# Side-chain replacements in a minibinder against HypA

The starting design is a 75-residue minibinder that lies against the hydrogenase maturation factor HypA. Every structure and binding effect described here is a computer prediction, not a measurement.

Target: MHEMSLMESVIEIVCETARQNGATRVKSVRLDVGVLSHVNPDALIFCYEAVRHGTVADSATLEINRIAGEGWCLDCGKTVALEERFGACPDCGRHRVQMTAGDELKIRDMEVI

Starting design: GEAEDRRRVTRAMIRRARRVNAAVAAGAGEATETATVAGYEVSVRRFRPRPEDLEEDTGEARRRRIPDFTIRQLQ

Folding the sequences together gives this model.
Amino acid sequence: MHEMSLMESVIEIVCETARQNGATRVKSVRLDVGVLSHVNPDALIFCYEAVRHGTVADSATLEINRIAGEGWCLDCGKTVALEERFGACPDCGRHRVQMTAGDELKIRDMEVI
Amino acid sequence: GEAEDRRRVTRAMIRRARRVNAAVAAGAGEATETATVAGYEVSVRRFRPRPEDLEEDTGEARRRRIPDFTIRQLQ
């Protein structure tokens, strides 16, 4: 999914959630974006400026947090840090790490009025 | 196309949010719904808010705990 389409989905979900909670305006949105995702956070921020217009999120601030990558090292038998999807285990140097975290986008919370 | 895929993902997530909210309202301590849509794994999870997780309304702004919406590309 392209960053523009992804941001459109995020804003639709945020707006629907605000409406279901009786809110009239969204003040802030917090996103968690995984380091191992295919999503560029700078591109998301750029897309947000276009997508928010005409919605209850039009005046909302967007905060993006990067979420560290993790994987299970098959050789070490433990969870290790990953900086890229097919990276080596930092402890043993082998490329037998199964990604377990850091490949997703999450809508963490929102502040409404 | 990409626009159609976007709409399918968004609708699936909103529908699942309604289900997890309903389950928590009916007494579940948590509920989770997962689906594969248009090459994405989507997950929606809701915990029943504890009293300490609720922020006091100190004006016109309020932090809301929403269901956790997660999107992961499968490729």
């Amino acid at each position: 999914m392209h960053e523009m389409s992804l941001m459109e989905s995020v804003i639709e979900i945020v707006c629907e959630t605000a409406r279901q909670n009786g809110a009239t305006r969204v003040k802030s949105v917090r996103l968690d974006v995984g380091v191992l995702s295919h999503v560029n956070p700078d591109a998301l921020i750029f897309c947000y400026e276009a997508v928010r217009h005409g919605t209850v999120a039009d005046s909302a601030t967007l905060e993006i947090n990067r979420i560290a990558g993790e994987g299970w090292c098959l050789d070490c038998g433990k969870t290790v840090a990953l900086e890229e999807r097919f990276g080596a285990c930092p402890d043993c140097g082998r490329h037998r790490v199964q990604m377990t975290a850091g490949d997703e986008l999450k809508i963490r919370d929102m502040e409404v009025i | 196309g990409e626009a159609e895929d976007r709409r399918r993902v968004t609708r699936a997530m909103i529908r699942r949010a309604r289900r997890v909210n309903a389950a928590v309202a009916a007494g579940a301590g948590e509920a989770t719904e997962t689906a594969t849509v248009a090459g994405y794994e989507v997950s929606v999870r809701r915990f029943r808010p504890r009293p300490e997780d609720l922020e006091e309304d100190t004006g016109e702004a309020r932090r809301r705990r929403i269901p956790d919406f997660t999107i992961r590309q499968l490729q």

The binder's first helix runs along a target helix, touching HypA Ser5, Ser9, Glu12, Ile13 and Glu16. Its third strand pairs with a target strand, with backbone hydrogen bonds from binder Phe69 and Ile71 to HypA Ile107 and Leu105. The binder's third helix and the following loop cover HypA Asp109 through Val112.

Each candidate carries one replacement in the binder and is compared with the reference, the best design so far.

## 1. D68F

Versus the reference, D68F is predicted to bind worse. Binder Asp68, in the third strand, forms a salt bridge with target Lys106. Phenylalanine cannot keep that charge pair, a plausible cause, though the candidate has no reliable pose to inspect.

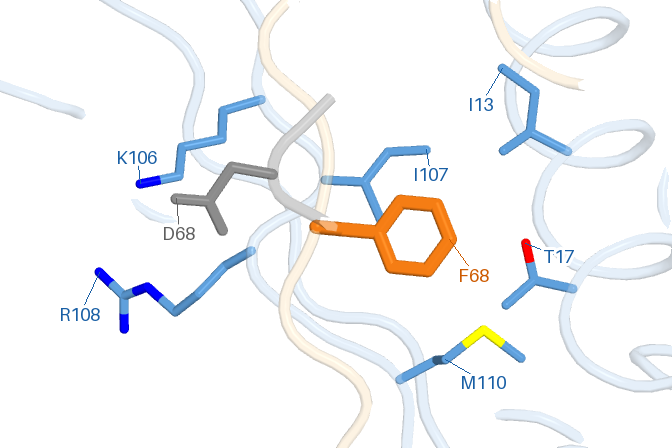
D68F near target Lys106, Ile107 and Arg108, with the old side chain gray, the new one orange and target residues blue. These views use one predicted model apiece and draw its polar contacts as dashes; the text counts only contacts that most of the models share.

## 2. R63K

With R63K present, the binder's hold on the target is expected to loosen. Binder Arg63, in the third helix, forms salt bridges with target Asp109 and Glu111, close to the like charge of target Arg30. The lysine variant's placement is uncertain, but the result suggests that positive charge alone cannot replace arginine's broad guanidinium group.

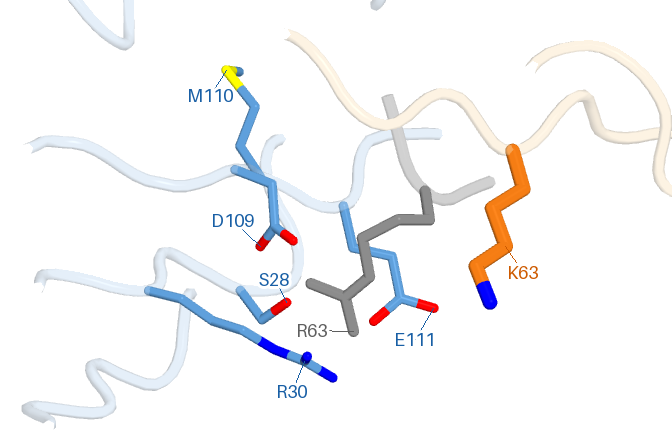
R63K laid onto the reference pose, beside target Arg30, Asp109 and Glu111.

## 3. R63M

Against the target, the R63M variant is computed to perform worse than the reference. Methionine is long but neutral, so it cannot bridge to target Asp109 and Glu111. No dependable pose emerges; presumably that loss outweighs any relief from repulsion by target Arg30.

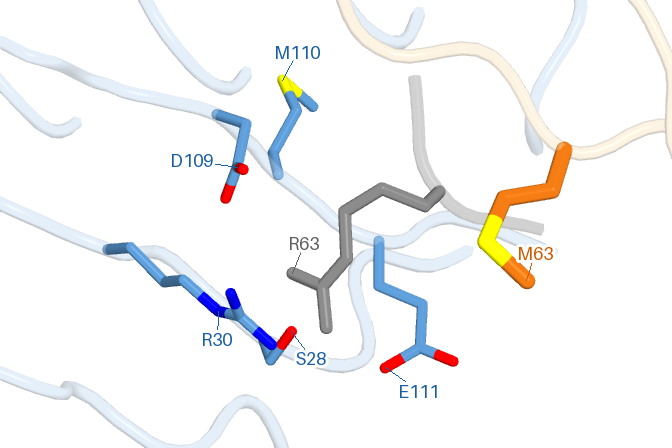
R63M laid onto the reference pose, with target Arg30, Asp109 and Glu111.

## 4. R63A

In the R63A variant, predicted recognition of the target is poorer. Alanine has neither the reach nor the charge to engage the two target carboxylates, which may explain the result, although the bound arrangement is unresolved. The binder keeps Arg63.

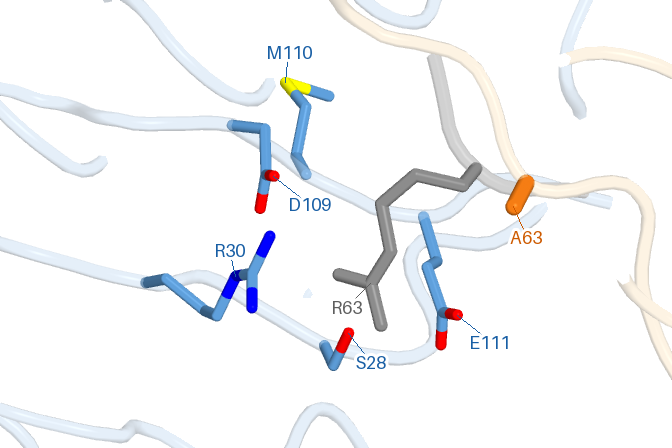
R63A near target Arg30, Asp109 and Glu111.

## 5. F69W

The binder bearing F69W falls far short of the reference in the prediction. Binder Phe69 rests against target Ile13 and Ile107, spanning the target's helix and strand. Tryptophan's larger ring may not fit there without disturbing the strand pairing, but there is no trustworthy pose to confirm this.

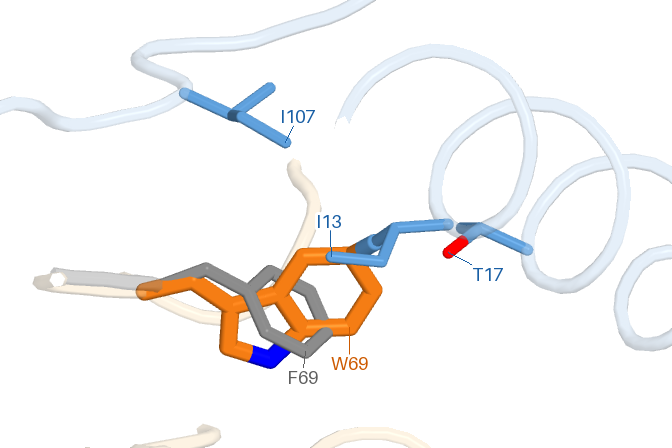
F69W with target Ile13, Thr17 and Ile107.

## 6. R6M

For R6M, the computed call is better. Binder Arg6, in the first helix, touches target Ser5 and forms salt bridges with target Glu8 and Glu12. Met6 gives up the bridges and lies against target Ser5 and Leu6, suggesting that nonpolar packing is worth more here.

Nearby, binder Tyr40 shifts from target Met1 to His2, and binder Glu2 loses its hydrogen bond to that histidine's backbone. R6M is carried forward in the new reference.

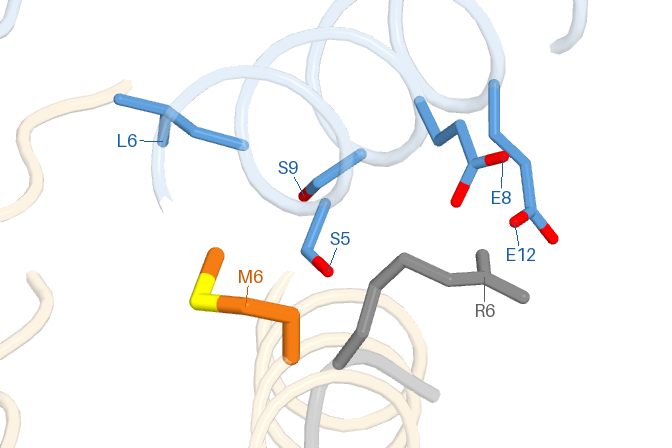
R6M with target Ser5, Leu6, Glu8 and Glu12.

## 7. R63E

Compared with the reference, R63E binds worse in the model. Binder Arg63 lies against target Asp109 and bridges to target Glu111, whereas Glu63 only grazes target Asn21 and Val112. The acidic pair probably repels the new carboxylate. Binder Ala61 also loses contact with target Glu111, and a new hydrogen bond from binder Asn21 to target Gln20 apparently does not compensate.

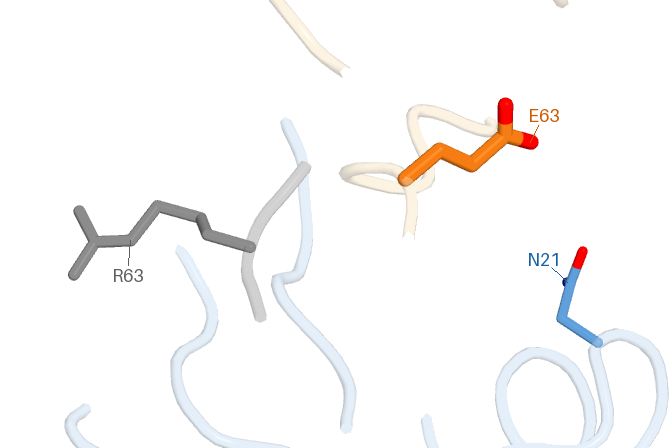
R63E near target Asn21, with the old binder laid onto the new pose.

## 8. F69D

With F69D in place, the binder's predicted hold loosens greatly. Aspartate removes the ring that sits against target Ile13 and Ile107 and offers that nonpolar surface a charge. This mismatch is the likely cause, though the complex cannot be modelled with confidence.

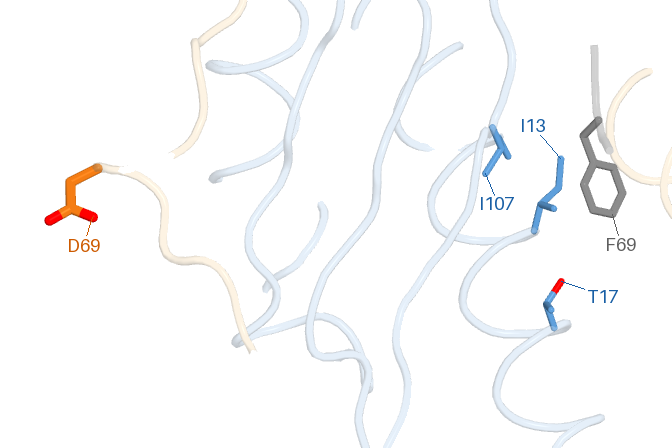
F69D laid onto the reference pose, beside target Ile13, Thr17 and Ile107.

## 9. R72Y

Against HypA, the R72Y variant is predicted to perform far worse than the reference. Binder Arg72, in the third strand, contacts target Asp103 and Glu104 and forms a salt bridge with the former. Tyrosine lacks the charge, and its rigid ring may fit poorly. Without a credible pose, the two effects cannot be separated.

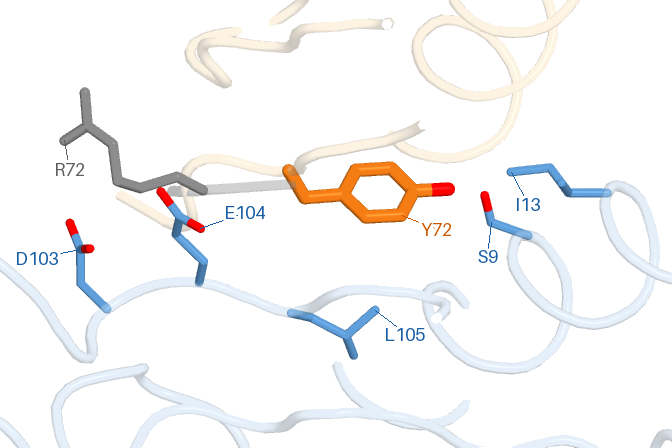
R72Y laid onto the reference pose, near target Asp103, Glu104 and Leu105.

## 10. F69Y

In the F69Y variant, modelled recognition of the target is intact. Binder Tyr69 keeps the packing against target Ile13 and Ile107 and the backbone pairing, and adds a hydrogen bond to target Thr17. Other contacts are both gained and lost, with no clear net benefit. The new bond may only repay the cost of taking the hydroxyl out of water. The reference retains Phe69.

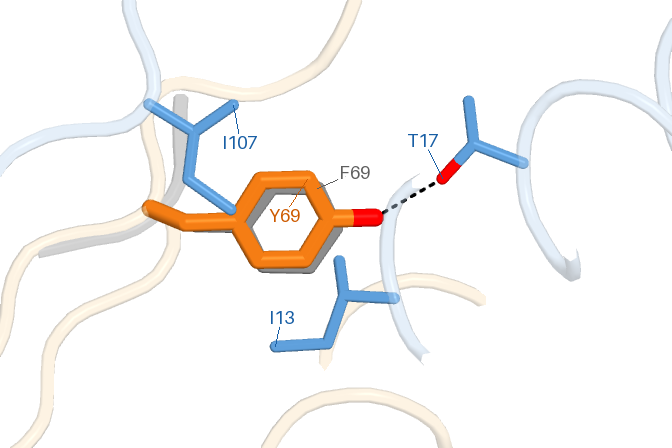
F69Y with target Ile13, Thr17 and Ile107.

## 11. E2P

The binder bearing E2P is computed to perform like the reference. Binder Glu2, at the start of the first helix, hydrogen-bonds to target His2, while proline makes no lasting target contact. That peripheral bond seems to contribute little. The replacement is not carried forward.

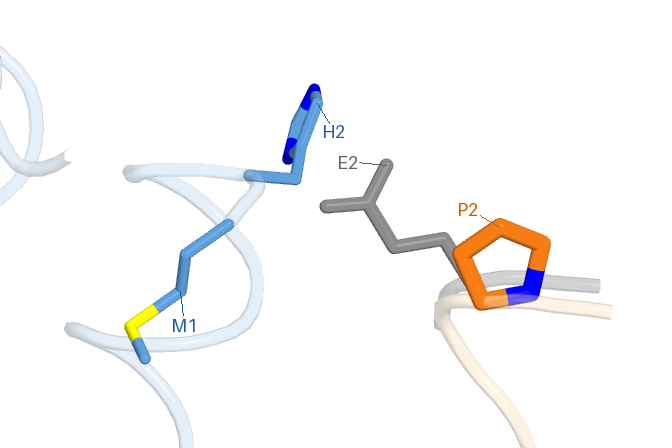
E2P beside target Met1 and His2.

## 12. M6N

For M6N, the predicted call is far worse. Binder Met6 lies against target Ser5 and Leu6, and the shorter, polar asparagine variant finds no convincing pose. It probably supplies neither methionine's nonpolar contact nor the salt bridges available to arginine.

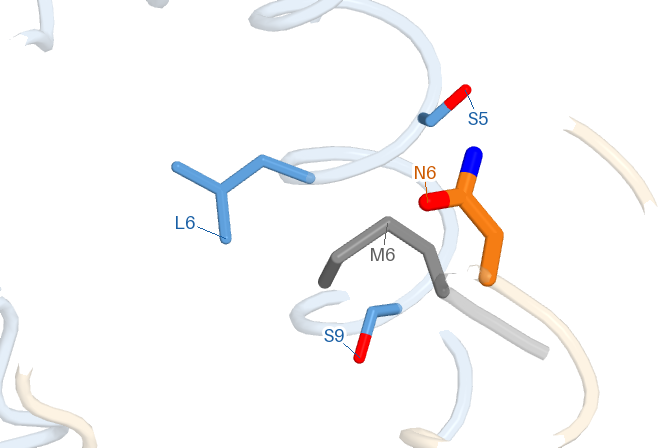
M6N laid onto the reference pose, with target Ser5, Leu6 and Ser9.

## 13. G59E

Versus the reference, G59E is predicted to bind better. Binder Gly59, in the third helix, has no persistent target contact, whereas Glu59 forms salt bridges with target Arg30 and Arg108. These appear to outweigh the nearby negative charge of target Asp109 and a lost backbone hydrogen bond between binder Arg62 and target Val112. Replacing glycine may also steady the helix. G59E joins R6M in the reference.

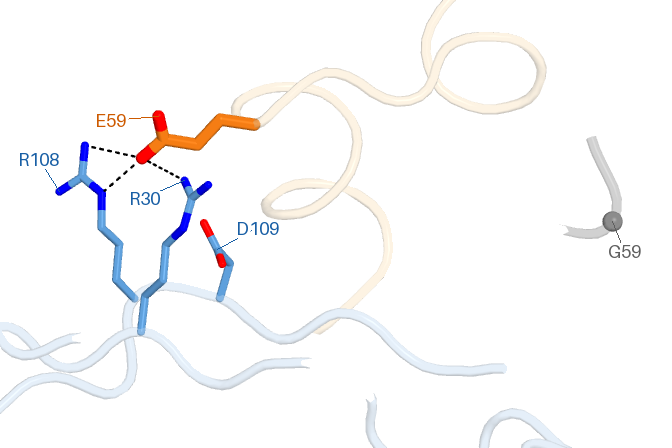
G59E near target Arg30, Arg108 and Asp109, with the old binder laid onto the new pose.

## 14. R72H

With R72H present, the binder's hold is expected to loosen. Binder His72 still touches target Asp103 and Glu104, but the salt bridge is gone. Histidine is mostly neutral, so this result and that of R72Y both point to a need for positive charge here.

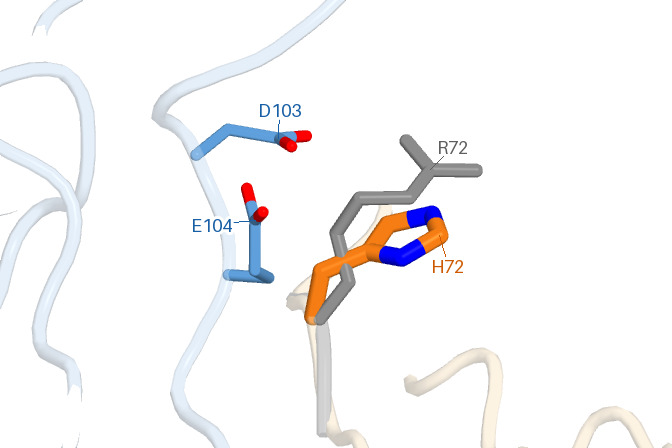
R72H with target Asp103 and Glu104.

## 15. I14L

Against the target, the I14L variant performs on par with the reference in the model. Binder Ile14, in the first helix, touches target Glu16, and leucine also reaches target Ile13. Meanwhile binder Arg18 loses its salt bridge to target Glu16, so the changes may cancel. The binder keeps Ile14.

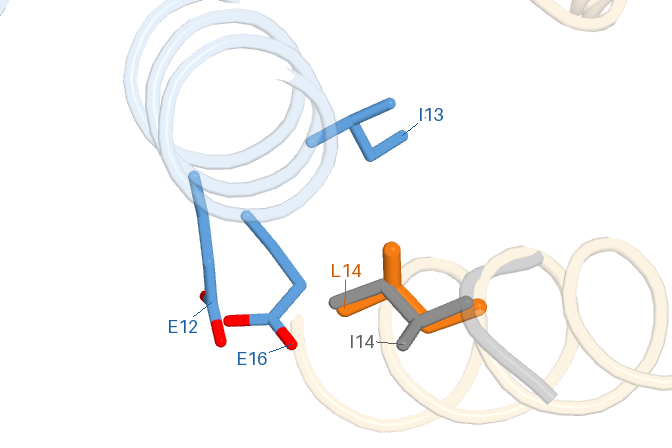
I14L with target Glu12, Ile13 and Glu16.

## 16. I66F

In the I66F variant, predicted recognition of the target is better. Binder Ile66, in the loop before the third strand, contacts target Thr17, Asp109 and Met110. Phe66 keeps target Thr17 and Met110, leaves the aspartate and reaches target Asn21 and Val112. The larger ring seems to cover this partly nonpolar surface between helix and strand more fully. I66F is carried forward.

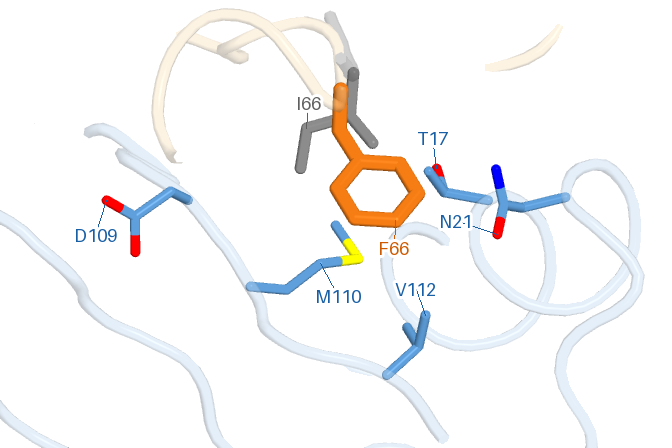
I66F with target Thr17, Asn21, Asp109, Met110 and Val112.

## 17. E2D

The binder bearing E2D is predicted to perform like the reference. The shorter binder Asp2 loses the hydrogen bond to target His2 and only brushes that residue and target Ser5. As with proline, the loss appears to cost little. The reference keeps Glu2.

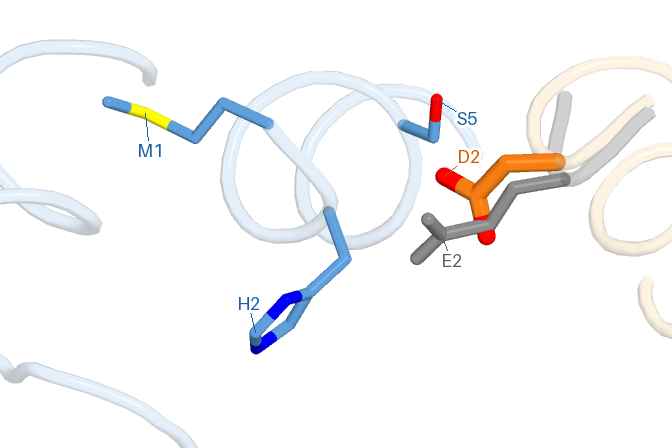
E2D beside target Met1, His2 and Ser5.

## The final design

The best design combines R6M, G59E and I66F. It is predicted to bind far better than the start, and its interface is modelled with confidence.

Final design: GEAEDMRRVTRAMIRRARRVNAAVAAGAGEATETATVAGYEVSVRRFRPRPEDLEEDTEEARRRRFPDFTIRQLQ

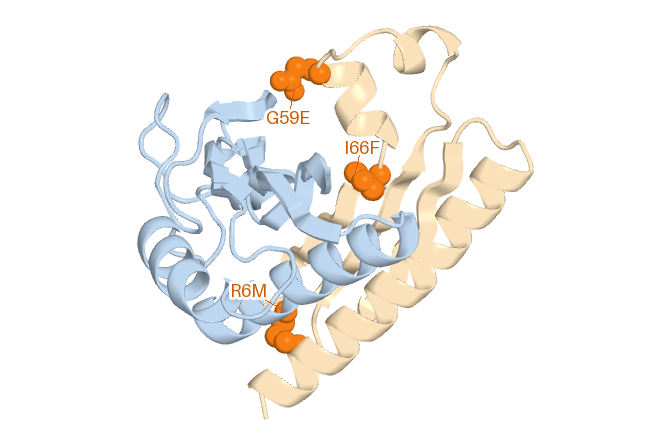
The whole final complex, with HypA pale blue, the binder pale orange and binder side chains Met6, Glu59 and Phe66 as orange spheres.

## What HypA wants from a binder

The predictions favor well-fitted nonpolar side chains at three binder positions: methionine at 6 against target Leu6, phenylalanine at 66 against target Met110 and Val112, and phenylalanine or tyrosine at 69 against target Ile13 and Ile107. Backbone pairing through binder positions 69 and 71 is present in both the starting and final designs.

Around this packing, they favor complementary charges, with binder Glu59 facing target Arg30 and binder Arg72 facing target Asp103. Binder Arg63 and Asp68 also rank above the alternatives tried, although their roles are less certain. In the final model the former has no steady target contact, and the latter rests against target Arg108 instead of bridging to target Lys106.

The largest predicted losses come from tryptophan or aspartate at binder position 69, asparagine at 6 and tyrosine at 72, so these are the replacements most worth avoiding. Binder position 2 tolerates proline or aspartate and position 14 tolerates leucine, with no clear predicted gain.